Researcher: The target is sphingolipid C4-hydroxylase sur2 from Mucoraceae, possibly just one domain of it.

Target sequence: MEDTVKQDLGALIKKYDEFIALKLKPSLKKELDERDLIFNSISEYQKLNTQIETIQDNKLGELKTMVDLGSQFFVQAHVPDTKYIYVNVGFGFHVQFTLDEAKKFIEKKVIHLQGLADKHTAEADKIRAHIKMALEAISEIIVNQQ

Starting minibinder: DEFFERLRKLARAALARAKDPDQRIEVIFVIDDAFEKYEALSASGSSKESFEELIRMLKEAIEAILERSSQ

Predicted structure:
Amino acid sequence: MEDTVKQDLGALIKKYDEFIALKLKPSLKKELDERDLIFNSISEYQKLNTQIETIQDNKLGELKTMVDLGSQFFVQAHVPDTKYIYVNVGFGFHVQFTLDEAKKFIEKKVIHLQGLADKHTAEADKIRAHIKMALEAISEIIVNQQ
Amino acid sequence: DEFFERLRKLARAALARAKDPDQRIEVIFVIDDAFEKYEALSASGSSKESFEELIRMLKEAIEAILERSSQ
């Protein structure tokens, strides 16, 4: 009877360990990986905004600049008026904006993306709390066996 | 799959109709929200009625945005 109880506690510890390793940790990784994709998107939009500001700051009298701006964006050195750019807005579409409109869109898009990233952070925090609770439960079982 | 193409069709039409820059941005965000909801419904194996409601809600949101500019 005591041996059966100790075997049952060992099986319970194994169940907690398997739940952490096979369910909780993979779910945590998924949330963090999805958040990281969002952070990359935010970074790309922020780079584009900086490049737009550089174009606007250097637009004095058709300043001729041969610049690789990165992020798939090139400015023609001899364009007398860079009024419009195409921006990837998601879901497979590019939209034509003036430079000021593009900055306005980017500002709103970054705020939206940050909100989505915060949701993944909150979900990750819940999963971390469950892992911590499961680990504490295992620790308590082990201490009581001794 | 069928509902994804219907969403894309609505998005293309709405962007073509949105002339005002603020209206275009607002339309873009409503469409983005719809695609996020579509992904969630697809992942959960939701019913056809759920997808039809998503399409209806998107149409209503687009028309509300476009009507404001017709003043």

Modeller: All structures and outcomes here are computed predictions, not measurements.

Researcher: The binder's I25, in helix 2, rests against the target's K104 and F105. Can I25K be regarded as beneficial for engaging the target?

Modeller: No, it is predicted to be highly detrimental, and the mutation is dropped. No reliable bound arrangement emerges. Lysine probably fails by putting a positive charge beside another lysine and an aromatic ring that suits a nonpolar partner.

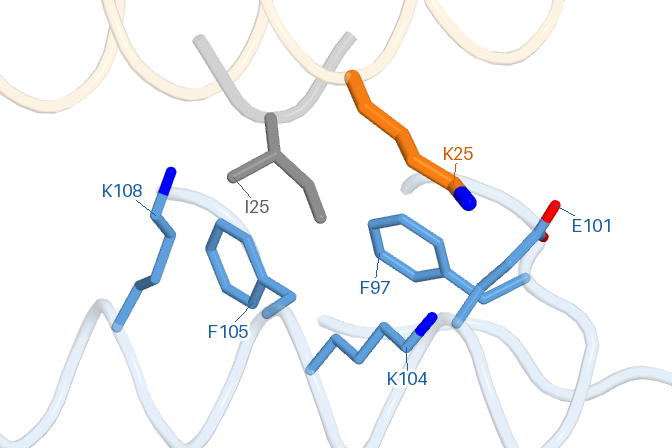
I25K near target F97, E101, K104, F105 and K108, with the old side chain gray, the new one orange and target residues blue. The close-ups each come from a single predicted structure, whose polar contacts are dashed; only those that persist from model to model count as bonds in the text.

Researcher: Binder D32, in helix 2, touches target F91 and forms a salt bridge with K109. Does D32Q compromise recognition?

Modeller: No, predicted recognition improves, making this the current lead. Glutamine hydrogen-bonds to the target's K109 and N88 backbone and lies against V89. Its longer, neutral side chain seems to suit that strand better. Binder F4, L7 and R8 also reach target F91, though some contacts elsewhere disappear.

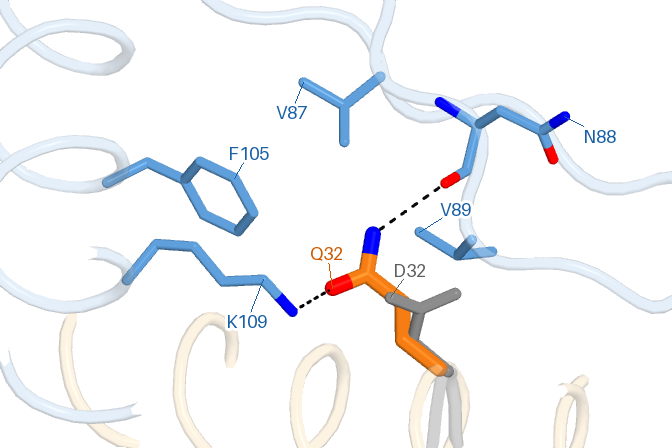
D32Q with target N88, V89 and K109, the old binder superimposed on the new pose.

Researcher: Binder E36, further along helix 2, now has no lasting target contact. Would E36Y make the complex more or less stable?

Modeller: About equally stable in the prediction, so E36 stays. Tyrosine hydrogen-bonds to target E34, but a bond at the edge may gain little over bonding to water.

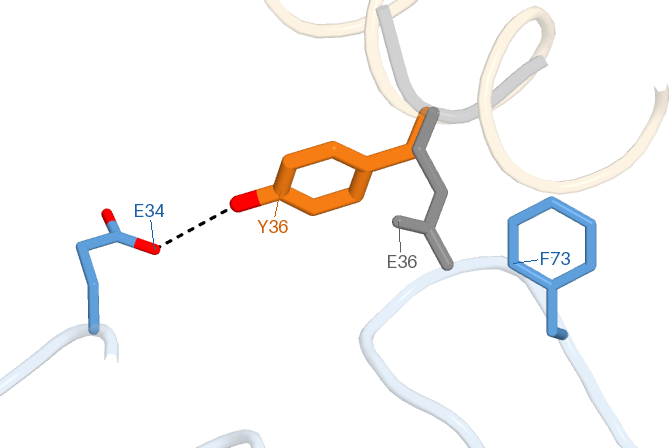
E36Y with target E34 and F73.

Researcher: Binder R12, in helix 1, touches target F93, while I28, in helix 2, meets V89, V95, F97 and F105. How does R12I with I28F affect binding?

Modeller: Unfavourably: predicted binding suffers, and neither is kept. I12 loses F93, while F28 keeps isoleucine's partners and adds V87. Binder L7 and R8 leave target F91. The bulky ring may displace helix 1, but the two mutations' effects cannot be separated.

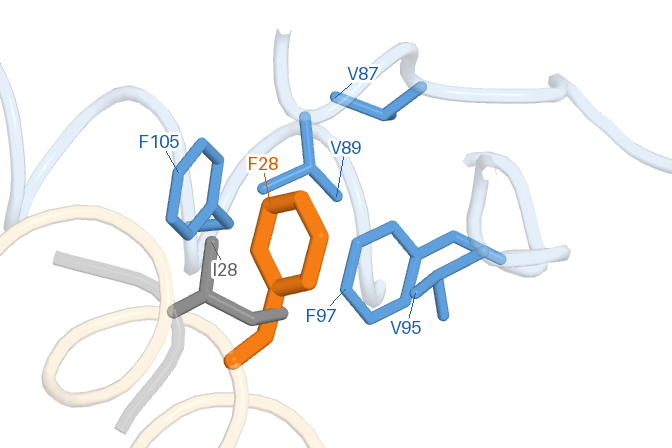
I28F with target V87, V89, V95, F97 and F105.

Researcher: Binder D33, in helix 2, hydrogen-bonds to target H112. Is D33E a gain-of-affinity mutation?

Modeller: No, predicted affinity is essentially unchanged, so D33 remains. Glutamate makes the same bond, suggesting that either length of acidic side chain serves.

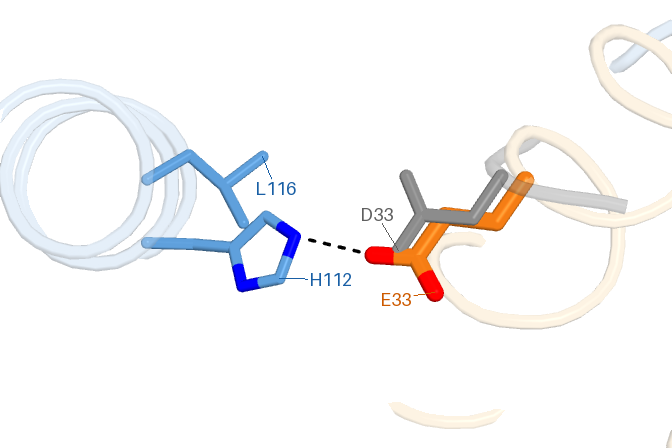
D33E with target H112 and L116.

Researcher: Binder P21, at the start of helix 2, has no persistent partner in the current lead. Is P21F beneficial?

Modeller: Yes, the model finds it beneficial, and it joins D32Q in the current lead. The ring lies against target F97, E101 and K104, and binder I25 also reaches F97. Phenylalanine probably covers aromatic surface and nonpolar stretches of charged side chains that proline cannot reach.

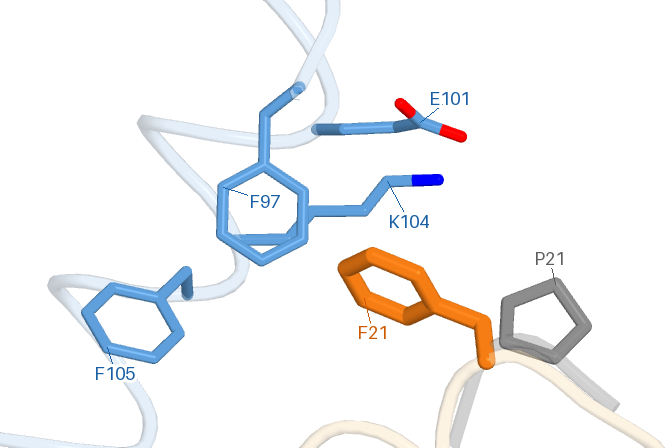
P21F with target F97, E101, K104 and F105.

Researcher: Binder R12 touches target F93, and F21 has the partners you just named. Does R12Y with F21Y compromise recognition?

Modeller: Yes, predicted recognition is severely compromised, and both are discarded. Y12 retains F93, and Y21 keeps its partners while adding hydrogen bonds to the backbone of target E101 and F105. These contacts do not explain the drop, and neither mutation can be singled out.

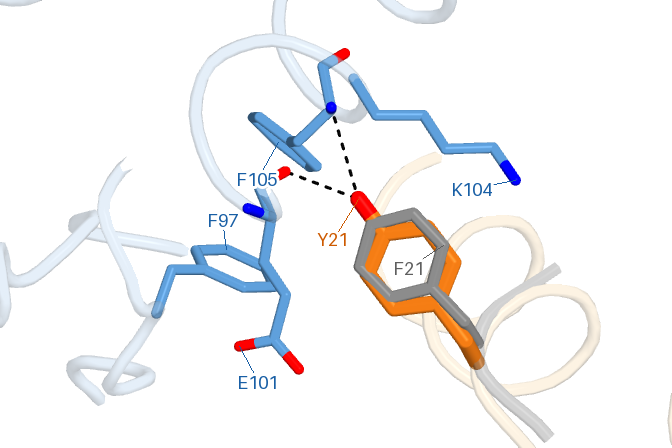
F21Y with target F97, E101, K104 and F105.

Researcher: In helix 2, binder F29 meets target F105, K108, K109 and H112, and F35 meets G90 and F91. Would F29L with F35A make the complex more or less stable?

Modeller: More stable, by the prediction, so both enter the current lead. L29 keeps all its predecessor's partners except K108, A35 still touches F91, and binder D33 now nestles against H112. Smaller side chains may let the helix settle better, though this variant alone cannot divide the credit.

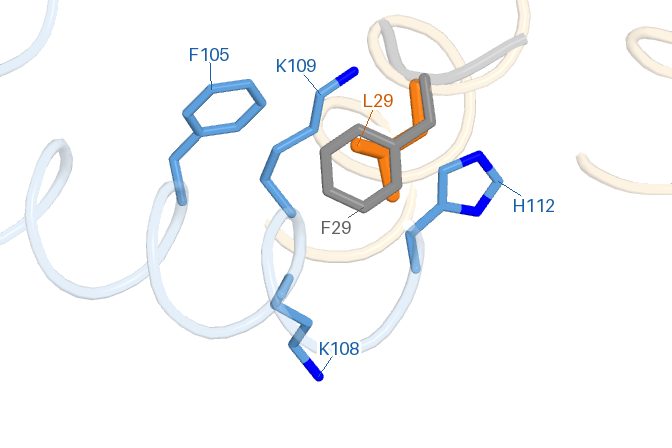
F29L with target F105, K108, K109 and H112.

Researcher: Binder I28 now sits against target V89, V95 and F105. What is the effect of I28R?

Modeller: It is unfavourable for predicted binding, so isoleucine stays. Arginine keeps V95 and F105, reaches F97 and forms a salt bridge with E101, but loses V89. Binder L29 and D33 also lose interactions with target H112. The salt bridge probably cannot repay placing a charge in this hydrophobic patch.

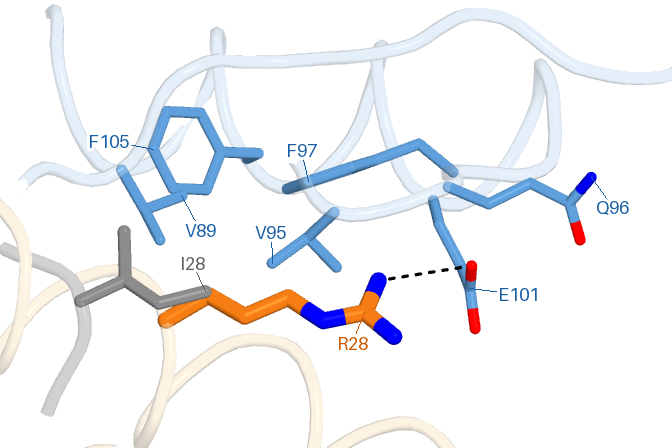
I28R with target V89, V95, F97, E101 and F105.

Researcher: Binder L29 contacts target F105, K109 and H112, while Q32 engages the N88 backbone, V89 and K109. Does reverting both, L29F with Q32D, gain affinity?

Modeller: No, predicted affinity falls sharply, and the current lead stands. F29 picks up K108 but loses F105. D32 forms a salt bridge with K109 but gives up N88 and V89. Losing that hold on the strand may matter, although either mutation could contribute.

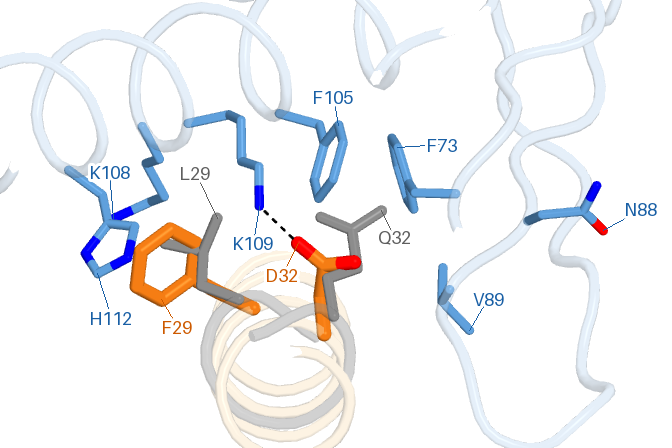
L29F and Q32D with target N88, V89, F105, K108, K109 and H112.

Researcher: Take L29F alone, replacing the leucine that touches target F105, K109 and H112. Is that beneficial?

Modeller: No, it is predicted to be detrimental, so leucine stays. Phenylalanine retains those partners and adds K108, but binder D33 no longer nestles against H112. Leucine appears to fit better despite touching less, which suggests it contributed to the earlier paired gain.

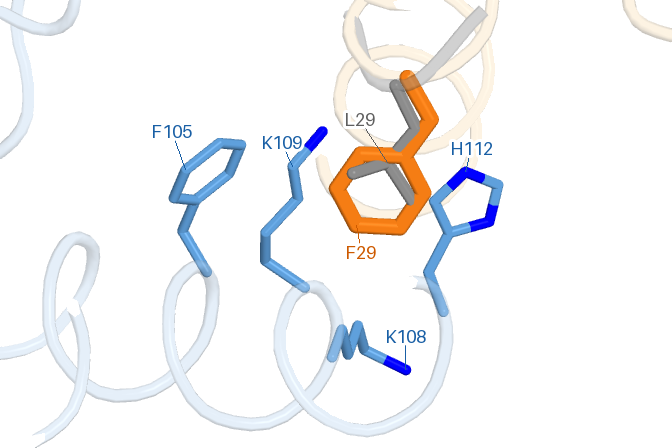
L29F with target F105, K108, K109 and H112.

Researcher: Binder R8, in helix 1, lies against target F91 and F93 and hydrogen-bonds to the F91 backbone. Does R8H compromise recognition?

Modeller: No, modelled recognition is unaffected, and R8 is retained. Histidine no longer leans on F91 but preserves the backbone bond and the F93 contact, which may be all this position needs.

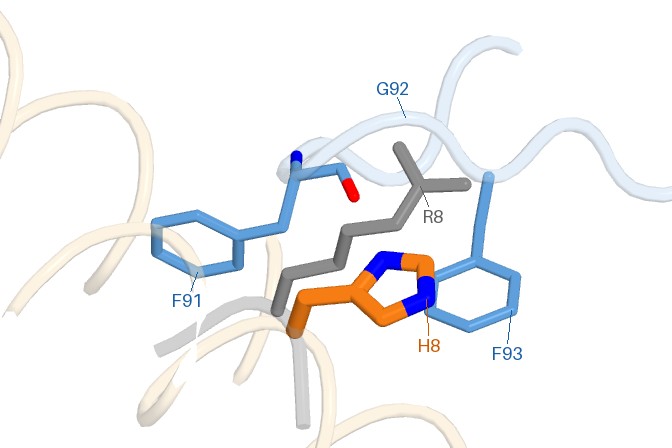
R8H with target F91, G92 and F93.

Researcher: Binder A40, in helix 2, makes no steady contact with the target. Would A40S make the complex more or less stable?

Modeller: The predicted complex is about equally stable, and alanine stays. Serine finds no partner either, probably because the position lies outside the interface.

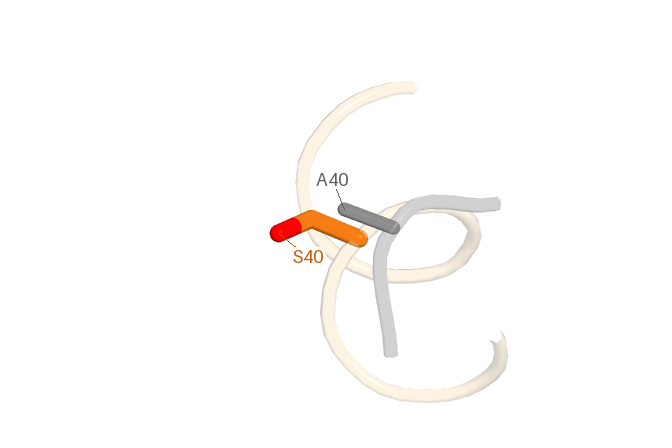
A40S, with no target residue close enough to draw.

Researcher: Binder F4, in helix 1, touches target F91, and L29 touches F105, K109 and H112. How would you characterise F4R with L29F?

Modeller: Unfavourable: predicted binding suffers, so neither is adopted. R4 still touches F91, and F29 again adds K108. Since L29F is detrimental alone, it could account for the loss without any harm from F4R.

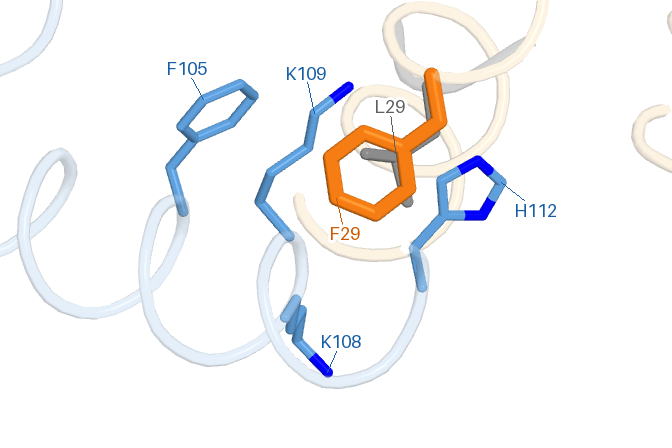
L29F with target F105, K108, K109 and H112.

Researcher: Binder L29 and D33 both rest against target H112, with D33 also hydrogen-bonding to it. Does L29Q with D33H gain affinity?

Modeller: No, computed affinity drops greatly, and both are rejected. Q29 keeps F105 and K109 but loses H112, while H33 has no stable partner. Releasing H112 from both sides is a plausible cause, though each mutation's share is unknown.

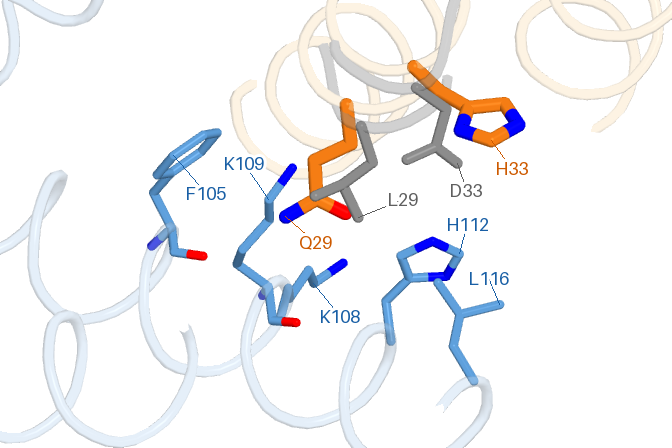
L29Q and D33H with target F105, K109, H112 and L116.

Researcher: Binder Q32 links the target's N88 backbone, V89 and K109. Is Q32D beneficial on its own?

Modeller: No, it is highly detrimental in the model, so glutamine stays. Aspartate keeps only K109, through a salt bridge, and binder I31 loses target V89 too. New salt bridges elsewhere do not compensate. As with the original D32Q, reaching the strand seems more valuable than pairing charges.

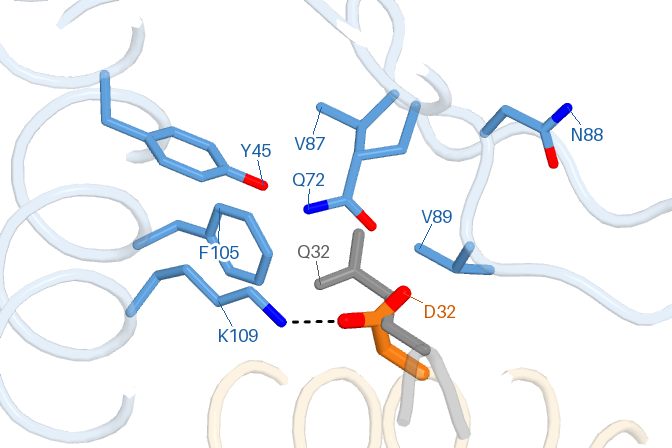
Q32D with target V87, N88, V89, F105 and K109.

Researcher: Binder R12 still leans on target F93. Does R12Q compromise recognition?

Modeller: No, predicted recognition is unaffected, and the current lead is unchanged. Glutamine also rests on F93, so arginine's charge appears dispensable.

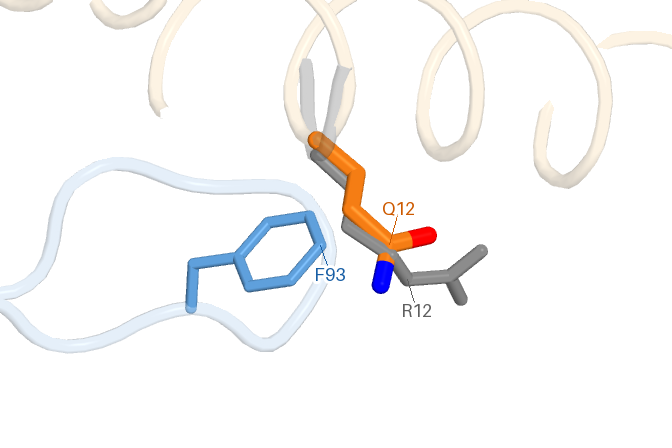
R12Q with target F93.

Researcher: Binder L7, in helix 1, touches target F91, and D33 holds H112. Would L7S with D33K make the complex more or less stable?

Modeller: Less stable, as modelled, so neither is kept. S7 still touches F91, but K33 has no lasting partner, and binder L29 loses H112. Lysine may be unwelcome near target K109 and H112, though serine's smaller nonpolar surface could also be responsible.

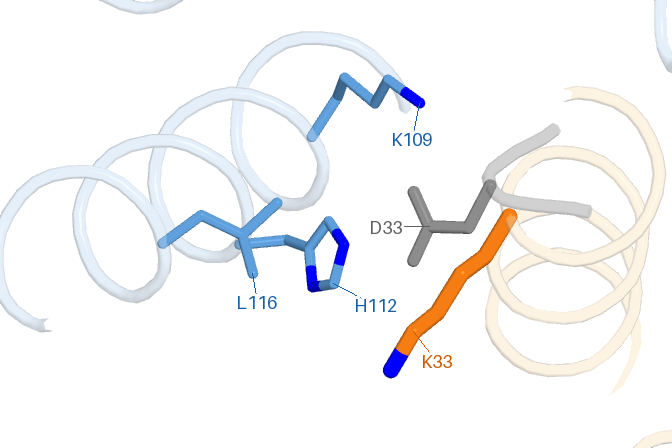
D33K with target K109, H112 and L116.

Researcher: Binder R8 engages target F91 and F93, while A40 has no partner. What is the effect of combining R8H and A40S?

Modeller: Neutral: predicted binding is unaltered, as with each alone, and neither is carried forward. H8 retains the F91 backbone bond and the F93 contact, while S40 stays clear of the target.

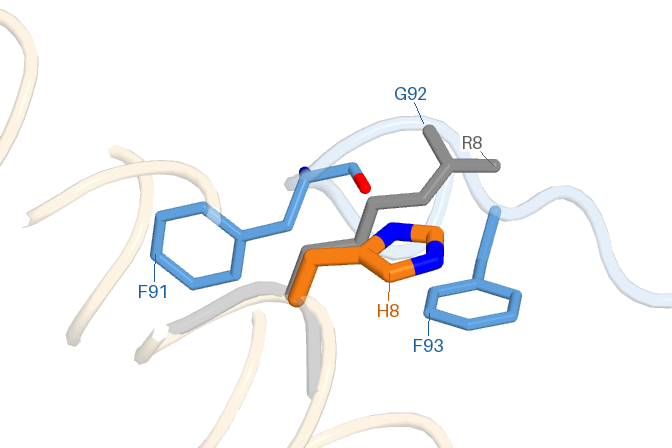
R8H with target F91, G92 and F93.

Researcher: Which design is best overall?

Modeller: The one carrying P21F, F29L, D32Q and F35A. It is predicted to bind far better than the starting design, with a confidently modelled interface.

Final sequence: DEFFERLRKLARAALARAKDFDQRIEVILVIQDAAEKYEALSASGSSKESFEELIRMLKEAIEAILERSSQ

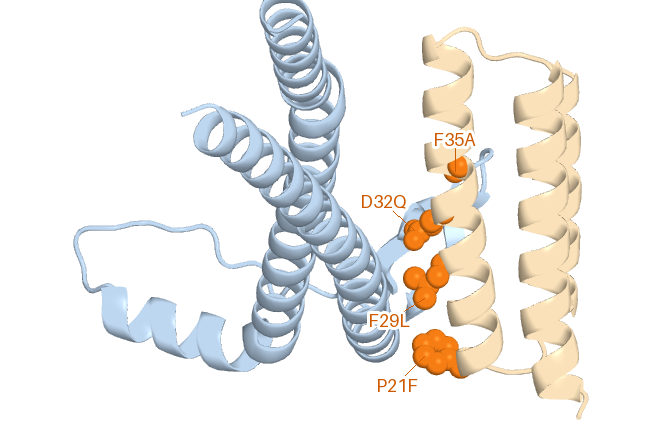
The final complex, with the target pale blue, the binder pale orange and side chains that differ from the start as orange spheres.

Researcher: What does this target want from a binder?

Modeller: The predictions favour a mostly nonpolar face on helix 2. That means phenylalanine at binder position 21 against target F97, E101 and K104, isoleucines at 25 and 28 around F105, and leucine at 29 between F105, K109 and H112. They favour polar anchors alongside: glutamine at 32 linking the N88 backbone to K109, and aspartate or glutamate at 33 for H112.

Binder positions 4, 7, 8, 31, 34, 35 and 38 surround target F91, with alanine sufficient at 35, while 8, 11 and 12 cover F93. Histidine at 8, glutamine at 12, tyrosine at 36 and serine at 40 are tolerated.

The predictions disfavour lysine at 25, arginine at 28, phenylalanine at 29 and aspartate at 32. With less certainty, because those mutations come in pairs, they also disfavour phenylalanine at 28, tyrosine at 21 and losing the acid at 33. Overall, they favour a close fit over extra bulk or salt bridges.